Researcher: The target is a GCN5-related N-acetyltransferase from Kangiellaceae, possibly just one domain of it. Where does our 63-residue minibinder sit?

Target sequence: MKTSQETVIKVPVLETERLILRHYQQSDLPAYYEMMADPDITRYLFSGKPMSKHDAWRSMATMAGHWMLNGYGQWALEEKSTGRFVGRAGLIQPEGWPAIEAGWVLHKSAWGKGYATEAGQAAIGYGFEVLNQERIISMIQPDNVPSIKVAERLGESLSKKITLFGIDALEYAIDREAYQKLYK

Starting binder: MSEKLRRKAERLLERLERRHNGPEARISIRYDPRRDVFIIIVRDGGRESVYLVYKNAIIEFSD

Backbone model:
């Protein structure tokens, strides 16, 4: 018997070679707290600074809430070989964003394995194949060279310089034509 | 259709056939040439799962 007042939020699961992209769960929080407390990670996020556990919790809750509000979002990344939470990646367009954006944040223990590229490629494919997007962007601070390299490996090209909420960034972008050429 | 995509779909199909080996299991596979993707549908025990296979990932939609 179904209740007429139940709300179900469905987050599809993506499987890549080494990662499961899934919805967030309570057990992700300790590793998420470590990730968001790391100044090497947070200096390029909107906060610009390490997060308290409270702020990190709110950050994860905001990512989960994006799925409810928009029907898509960023996934928790699970490493298949260990079952561990290793980061988040996916698609977002918060209020004020110029377009749907692909983004990635990895726990430091997962750096150097190509996971941002692997997860980003899966997310780009989801945006074009499931969400029927014509264009996907990534907004990256100029000093964030590792993320610029990831964007380039995803097939994104520098489109323009932008300022968003007082922060200068580079807009990298991939359109459907480039997606078809590079991913097919 | 790339060879890599076809092999990915075939490996998934083999995995699903091993997992869903009872007499009520029904698995179908089709290729969508416009999108260059495979779609696999599994019906087993009154449940349905849909898999979308593209070059870089497999997406599972379950109910």
């Amino acid at each position: 018997m179904k209740t007429s007042q139940e709300t179900v939020i469905k987050v599809p699961v993506l499987e890549t070679e080494r990662l499961i992209l899934r919805h967030y769960q309570q057990s992700d929080l300790p590793a998420y707290y470590e990730m968001m407390a790391d100044p090497d990670i947070t200096r390029y996020l909107f906060s610009g600074k390490p997060m308290s556990k409270h702020d990190a919790w709110r950050s994860m809750a905001t990512m989960a809430g994006h799925w409810m509000l928009n029907g898509y979002g960023q996934w928790a990344l699970e490493e298949k070989s260990t079952g561990r939470f290793v980061g988040r990646a996916g698609l977002i367009q918060p209020e004020g964003w110029p377009a749907i954006e692909a983004g990635w944040v990895l726990h430091k223990s997962a750096w150097g394995k190509g996971y941002a590229t692997e997860a980003g490629q899966a997310a780009i494919g989801y945006g074009f194949e499931v969400l029927n997007q014509e264009r996907i962007i990534s907004m990256i601070q100029p000093d964030n060279v590792p993320s610029i390299k990831v964007a380039e490996r995803l097939g994104e090209s520098l489109s323009k310089k932008i300022t968003l909420f007082g922060i200068d960034a580079l807009e990298y972008a991939i359109d459907r034509e480039a997606y078809q050429k590079l991913y097919k | 259709m790339s060879e890599k995509l076809r092999r990915k779909a075939e490996r998934l199909l083999e995995r699903l056939e091993r997992r869903h080996n009872g007499p009520e299991a029904r698995i179908s596979i089709r290729y969508d040439p416009r999108r260059d993707v495979f779609i696999i549908i599994v019906r087993d025990g009154g449940r349905e799962s849909v898999y979308l296979v593209y070059k870089n990932a497999i997406i599972e939609f379950s109910d």

Modeller: The site spans the target's strand from Val13 to Glu15, neighbouring Pro12, a helical stretch from Gln121 to Val130, and Tyr183 and Lys184 at the chain's end. Every structure and binding effect we discuss is computed, not measured.

Researcher: What happens with the binder swaps Ala57→Arg and Ile59→Leu?

Modeller: Predicted affinity falls sharply. In the parent sequence, meaning the best design so far, Ala57 rests on target Ala122, and Ile59 on target Leu14 and Tyr126. Arginine may crowd the helix, but the mutant has no reliable pose to show it.

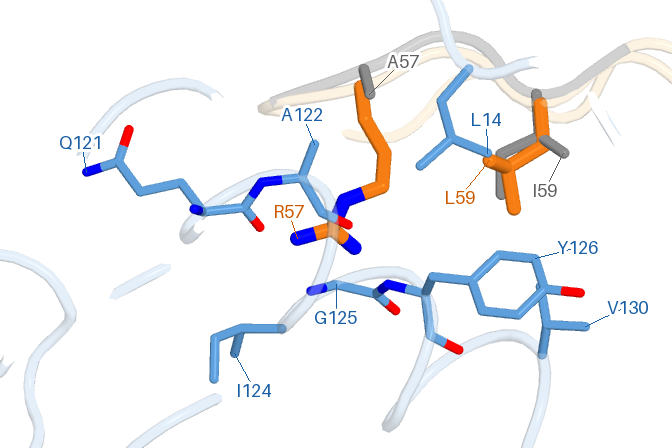
Ala57→Arg and Ile59→Leu overlaid on the parent's pose near target Leu14, Ala122 and Tyr126, with old side chains gray, new ones orange and target residues blue. Dashes in these pictures mark polar contacts in a single prediction; the discussion ignores those that don't recur across predictions.

Researcher: And Ile59→Leu alone?

Modeller: It is far inferior by the score, and cannot be placed confidently. Leucine is similarly hydrophobic but branches farther from the backbone, so the fit against target Leu14 and Tyr126 probably depends on isoleucine's shape or its preference for strands.

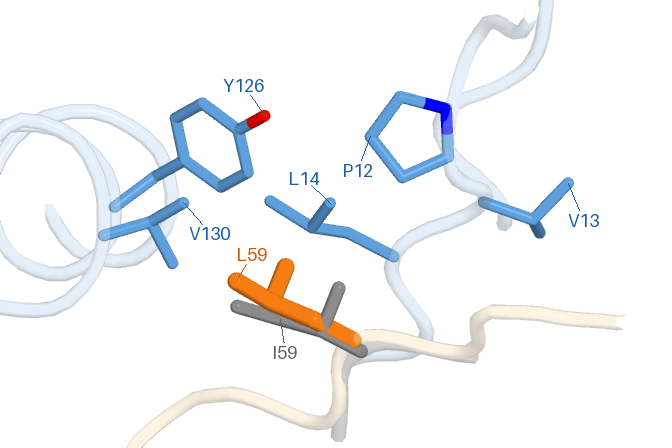
Ile59→Leu overlaid on the parent's pose near target Leu14 and Tyr126.

Researcher: What about Arg15→Tyr with Val37→Arg?

Modeller: Predicted affinity falls steeply. Arg15, on the binder's helix, forms a salt bridge with target Glu15 that tyrosine cannot make, while Val37 only grazes target Glu129 and Lys184. The new contacts are uncertain, and either swap could be responsible.

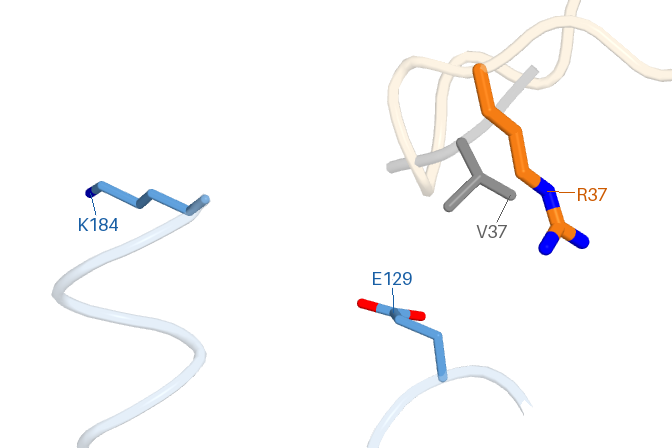
Val37→Arg beside target Glu129 and Lys184.

Researcher: How do Arg35→Gly and Lys55→Pro fare?

Modeller: By the score, this mutant is much inferior. Both are loop positions: Arg35 forms a salt bridge with target Glu129 and hydrogen-bonds to its backbone, while Lys55 leans on target Tyr183. Glycine removes the charge and both swaps could reshape their loops, but no dependable pose emerges.

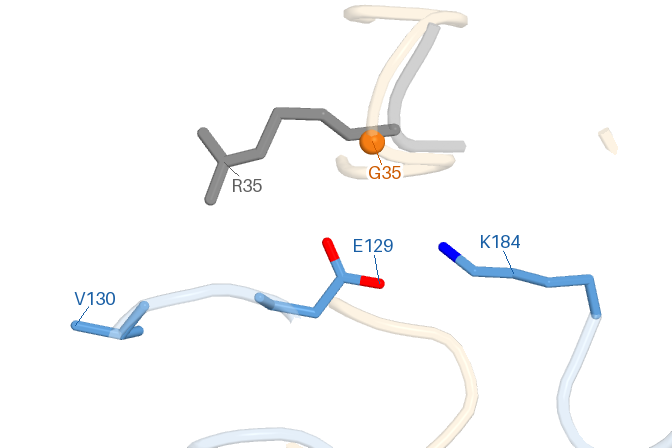
Arg35→Gly overlaid on the parent's pose near target Glu129 and Lys184.

Researcher: What do Ile59→Tyr and Asp63→Leu do?

Modeller: They bring a large fall in predicted affinity, leaving the binder's placement unresolved. Terminal Asp63 scarcely reaches target Lys10, whereas Ile59 nestles against target Leu14 and Tyr126. A bulky ring may not fit there, though the pair doesn't isolate that effect.

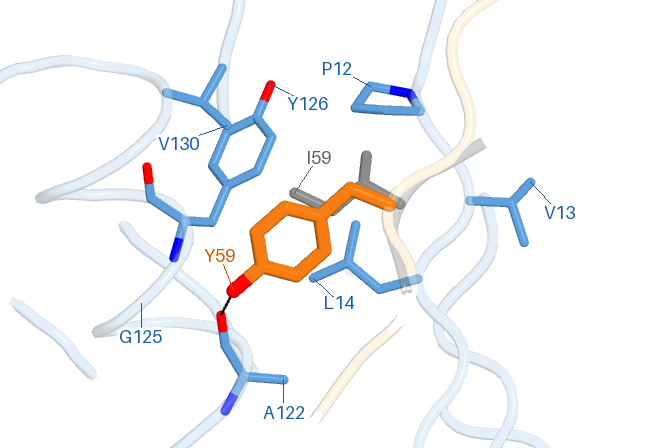
Ile59→Tyr among target Leu14, Tyr126 and Val130.

Researcher: And Arg15→Gln with Glu60→Asp?

Modeller: That mutant is far inferior by the score, with no trustworthy pose. Glutamine cannot keep the salt bridge to target Glu15. Glu60 pairs backbone to backbone with target Val13, and aspartate, a poorer strand former, might unsettle that pairing.

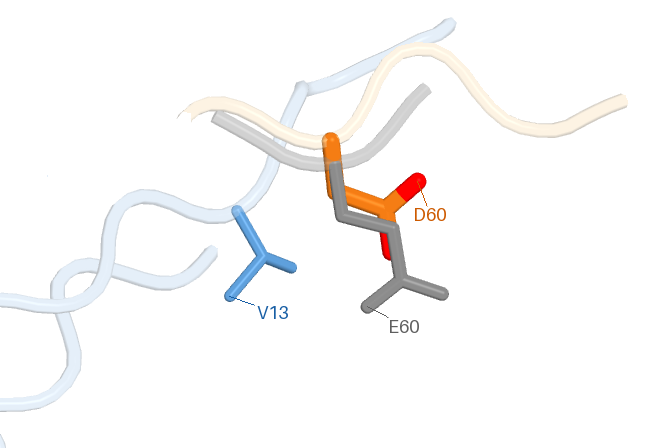
Glu60→Asp beside target Val13.

Researcher: What about Arg35→Leu and Asn56→Gly?

Modeller: Predicted affinity falls heavily. Leucine cannot form Arg35's salt bridge to target Glu129. Glycine lacks the side chain with which Asn56 hydrogen-bonds to target Gln121 and touches Tyr183. Either loss could matter, but the mutant's pose is uncertain.

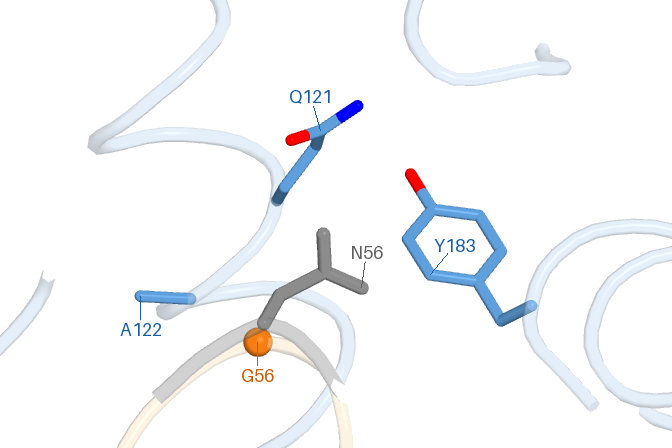
Asn56→Gly near target Gln121 and Tyr183.

Researcher: How do Asn56→Leu and Glu60→Arg fare?

Modeller: Predicted affinity rises, and this mutant becomes the parent sequence. In its loop, Leu56 gives up the hydrogen bond but still lies against target Gln121 and Tyr183, whose ring plausibly suits a hydrophobic neighbour. Arg60 keeps the backbone bond to target Val13 and adds packing there. Elsewhere, binder Phe61 gains contact with target Tyr126, while binder Tyr54 loses its bond to that residue's backbone. Neither swap can take sole credit.

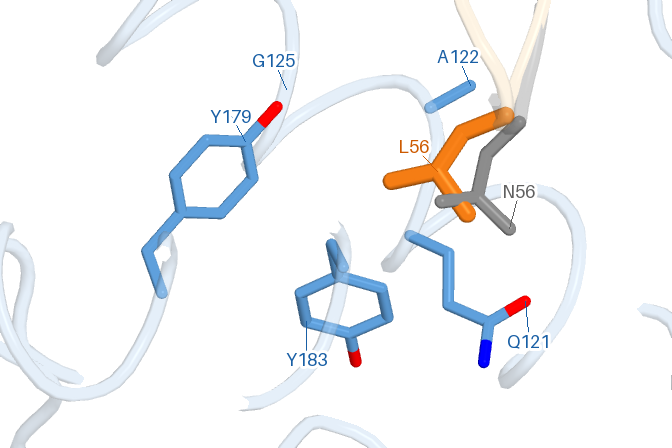
Asn56→Leu near target Gln121 and Tyr183.

Researcher: What happens with Tyr54→Thr and Ile58→His?

Modeller: The result is far inferior by the score. On the binder's third strand, Tyr54 hydrogen-bonds to the backbone of target Ala122 and covers Gly125; threonine makes no lasting contact. His58 keeps Ile58's backbone bond and packing with target Glu15, and adds a hydrogen bond. Lost helix coverage may outweigh that gain, though histidine could carry its own cost.

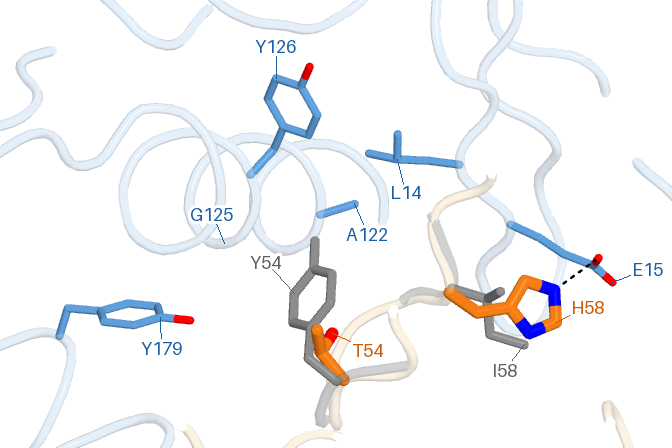
Tyr54→Thr and Ile58→His near target Glu15, Ala122 and Gly125.

Researcher: And Phe61→Gln with Ser62→Lys?

Modeller: Predicted affinity falls a long way. Phe61, on the fourth strand, sits against the target's hydrophobic Pro12, Tyr126 and Val130, while Ser62 just brushes Lys10. Neither replacement holds a steady contact. Binder Tyr54 also trades target Ala122 and Gly125 for Glu129, and binder Arg35 loses its bond to that glutamate's backbone.

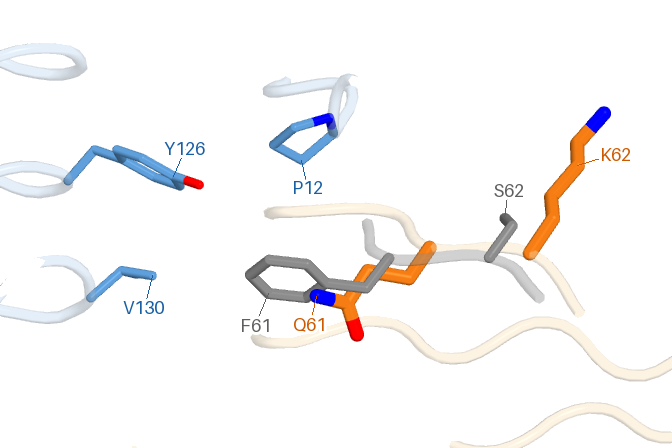
Phe61→Gln and Ser62→Lys near target Pro12, Tyr126 and Val130.

Researcher: What does Arg35→Leu do alone?

Modeller: It is inferior by the score. Leucine keeps the backbone's hydrogen bond to target Lys184 but loses arginine's bond to the backbone of target Glu129, and binder Phe61 slips off target Tyr126. A side chain that donates hydrogen bonds seems useful here.

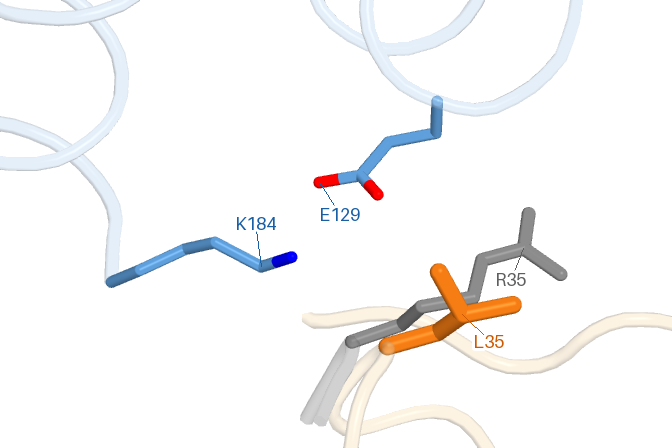
Arg35→Leu beside target Glu129 and Lys184.

Researcher: And Phe61→Ala?

Modeller: Predicted affinity falls sharply. Alanine makes no stable contact with target Pro12, Tyr126 or Val130, and binder Tyr54 and Arg35 change contacts just as in the Gln61 mutant. This single swap suggests that the ring both fills the patch and seats the binder along the helix.

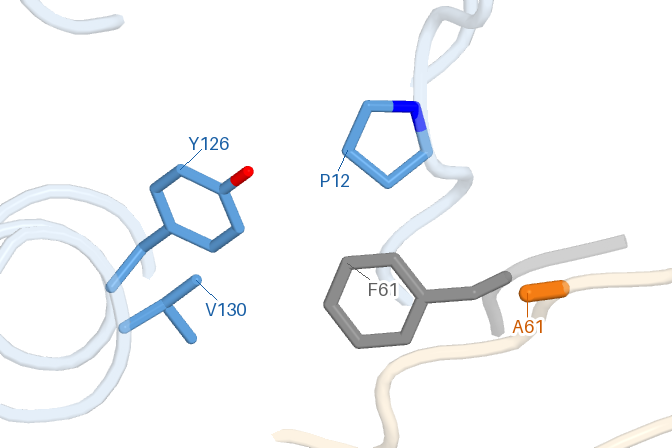
Phe61→Ala near target Pro12, Tyr126 and Val130.

Researcher: What about Ala57→Thr with Phe61→Met?

Modeller: The pair is much inferior by the score. Ala57 makes only faint contacts in this parent, whereas Thr57 hydrogen-bonds to the backbone of target Glu15 and presses on Ala122. But Met61 merely skims target Pro12, and the same changes at binder Tyr54 and Arg35 recur. A flexible hydrophobic chain apparently cannot replace the ring, though threonine's share is unknown.

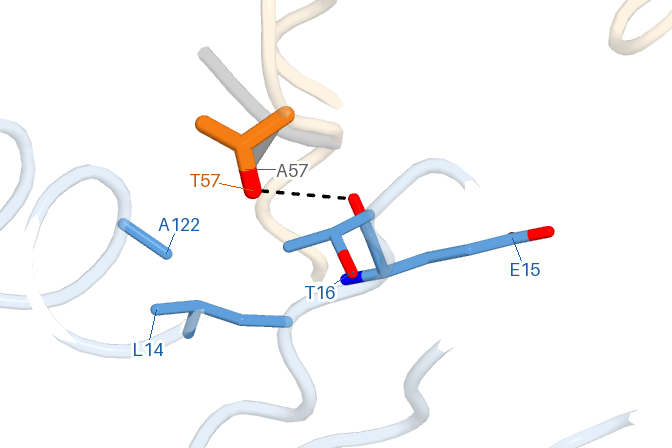
Ala57→Thr near target Glu15 and Ala122.

Researcher: How do Val37→Tyr and Ser62→Asp fare?

Modeller: This mutant is superior by the score and becomes the parent sequence. On the second strand, position 37 exchanges a glancing contact with target Lys184 for one with Glu129. Asp62, like serine, hardly meets target Lys10. Their opposite charges might help, but the contacts don't explain the gain.

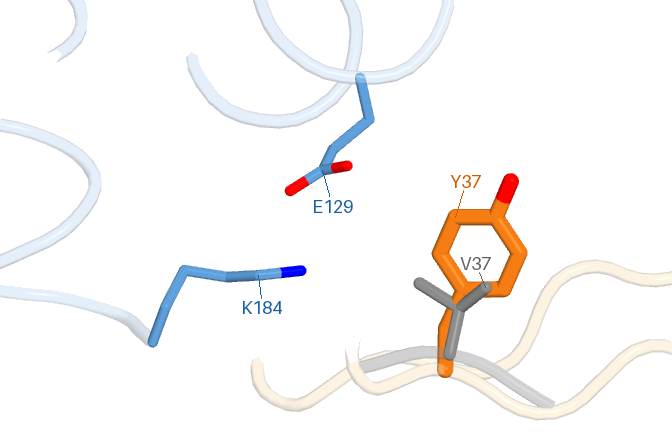
Val37→Tyr beside target Glu129 and Lys184.

Researcher: What happens with Tyr54→Ile?

Modeller: Predicted affinity rises, and the swap joins the parent sequence. Isoleucine loses the hydrogen bond to the backbone of target Ala122, but keeps Gly125 covered and adds packing against Glu129. Nonpolar contact with the helix seems to matter more than that bond, which also fits the smaller, more polar threonine losing touch.

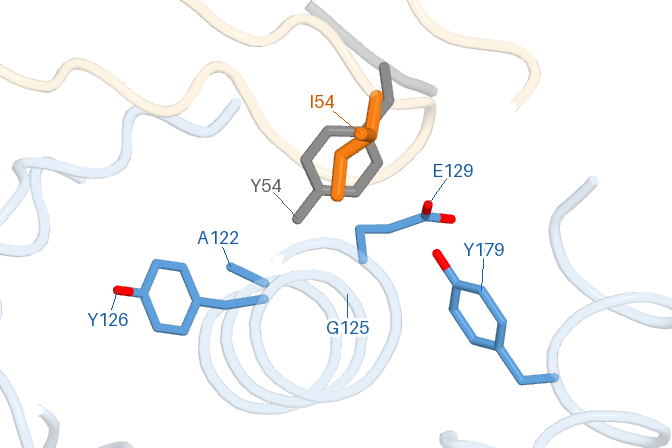
Tyr54→Ile near target Ala122, Gly125 and Glu129.

Researcher: And Asp36→Gly with Asp62→Ser?

Modeller: Predicted affinity is about level, so the parent sequence stays. Asp36 rests on target Lys184, which glycine only grazes, and position 62 remains at the fringe of target Lys10. Neither aspartate appears essential.

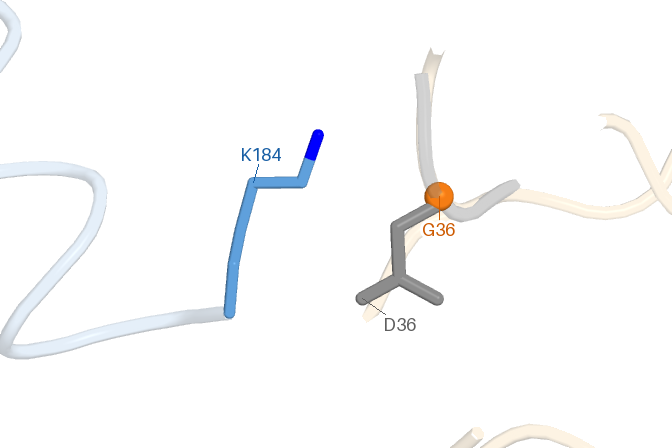
Asp36→Gly beside target Lys184.

Researcher: What about Asp36→Gly with Lys55→Pro?

Modeller: The mutant is comparable by the score and isn't carried forward. Contact with target Lys184 thins again, proline retains lysine's packing against target Tyr183, and binder Tyr37 settles onto target Glu129. Tolerance of proline here hints that Arg35→Gly drove the earlier pair's fall, although the parent differed.

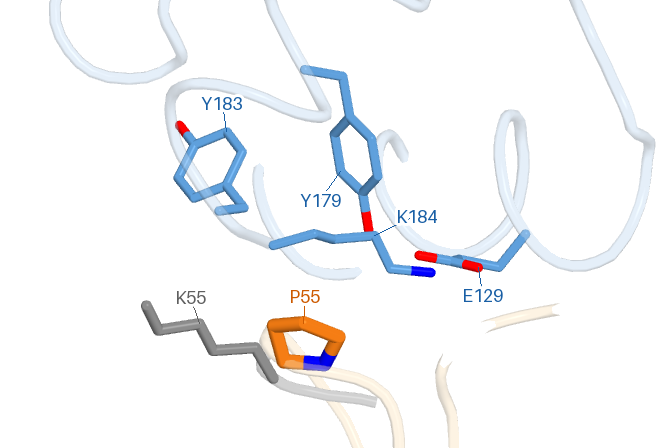
Lys55→Pro near target Tyr179, Tyr183 and Lys184.

Researcher: Which design comes out best overall?

Modeller: The one carrying Val37→Tyr, Tyr54→Ile, Asn56→Leu, Glu60→Arg and Ser62→Asp. It is far superior to the start by the score, and its interface is confidently predicted.

Final binder: MSEKLRRKAERLLERLERRHNGPEARISIRYDPRRDYFIIIVRDGGRESVYLVIKLAIIRFDD

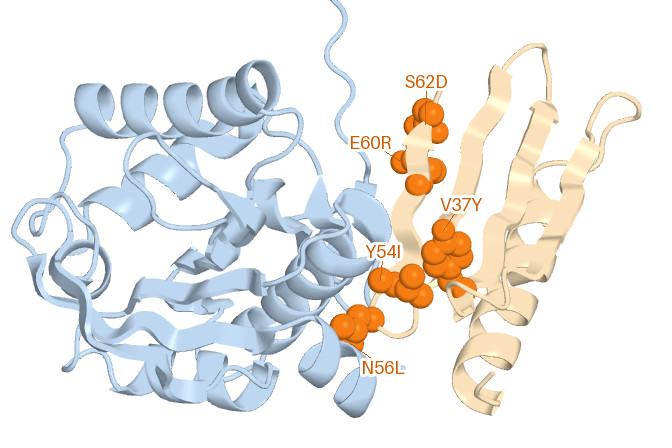
The whole final complex, with the target pale blue, the binder pale orange and side chains that differ from the start as orange spheres.

Researcher: So what does this target want from a binder?

Modeller: The predictions favor a strand whose positions 58 and 60 pair with the backbone of target Glu15 and Val13. That strand presents Ile59 to target Leu14 and Tyr126, and the ring of Phe61 to target Pro12, Tyr126 and Val130. They also favor hydrophobic Ile54 over target Gly125 and Glu129, and Leu56 against target Gln121 and Tyr183, taken together with Arg60.

At the edges, binder Arg15 keeps its salt bridge to target Glu15, though its contribution is never isolated. Arginine is preferred to leucine at binder position 35, even though only its backbone bond to target Lys184 remains in the final model. Binder positions 36, 55 and 62 look more forgiving.

The predictions argue against replacing Phe61's ring, reshaping Ile59 even to leucine, or accepting lost packing in exchange for an extra hydrogen bond.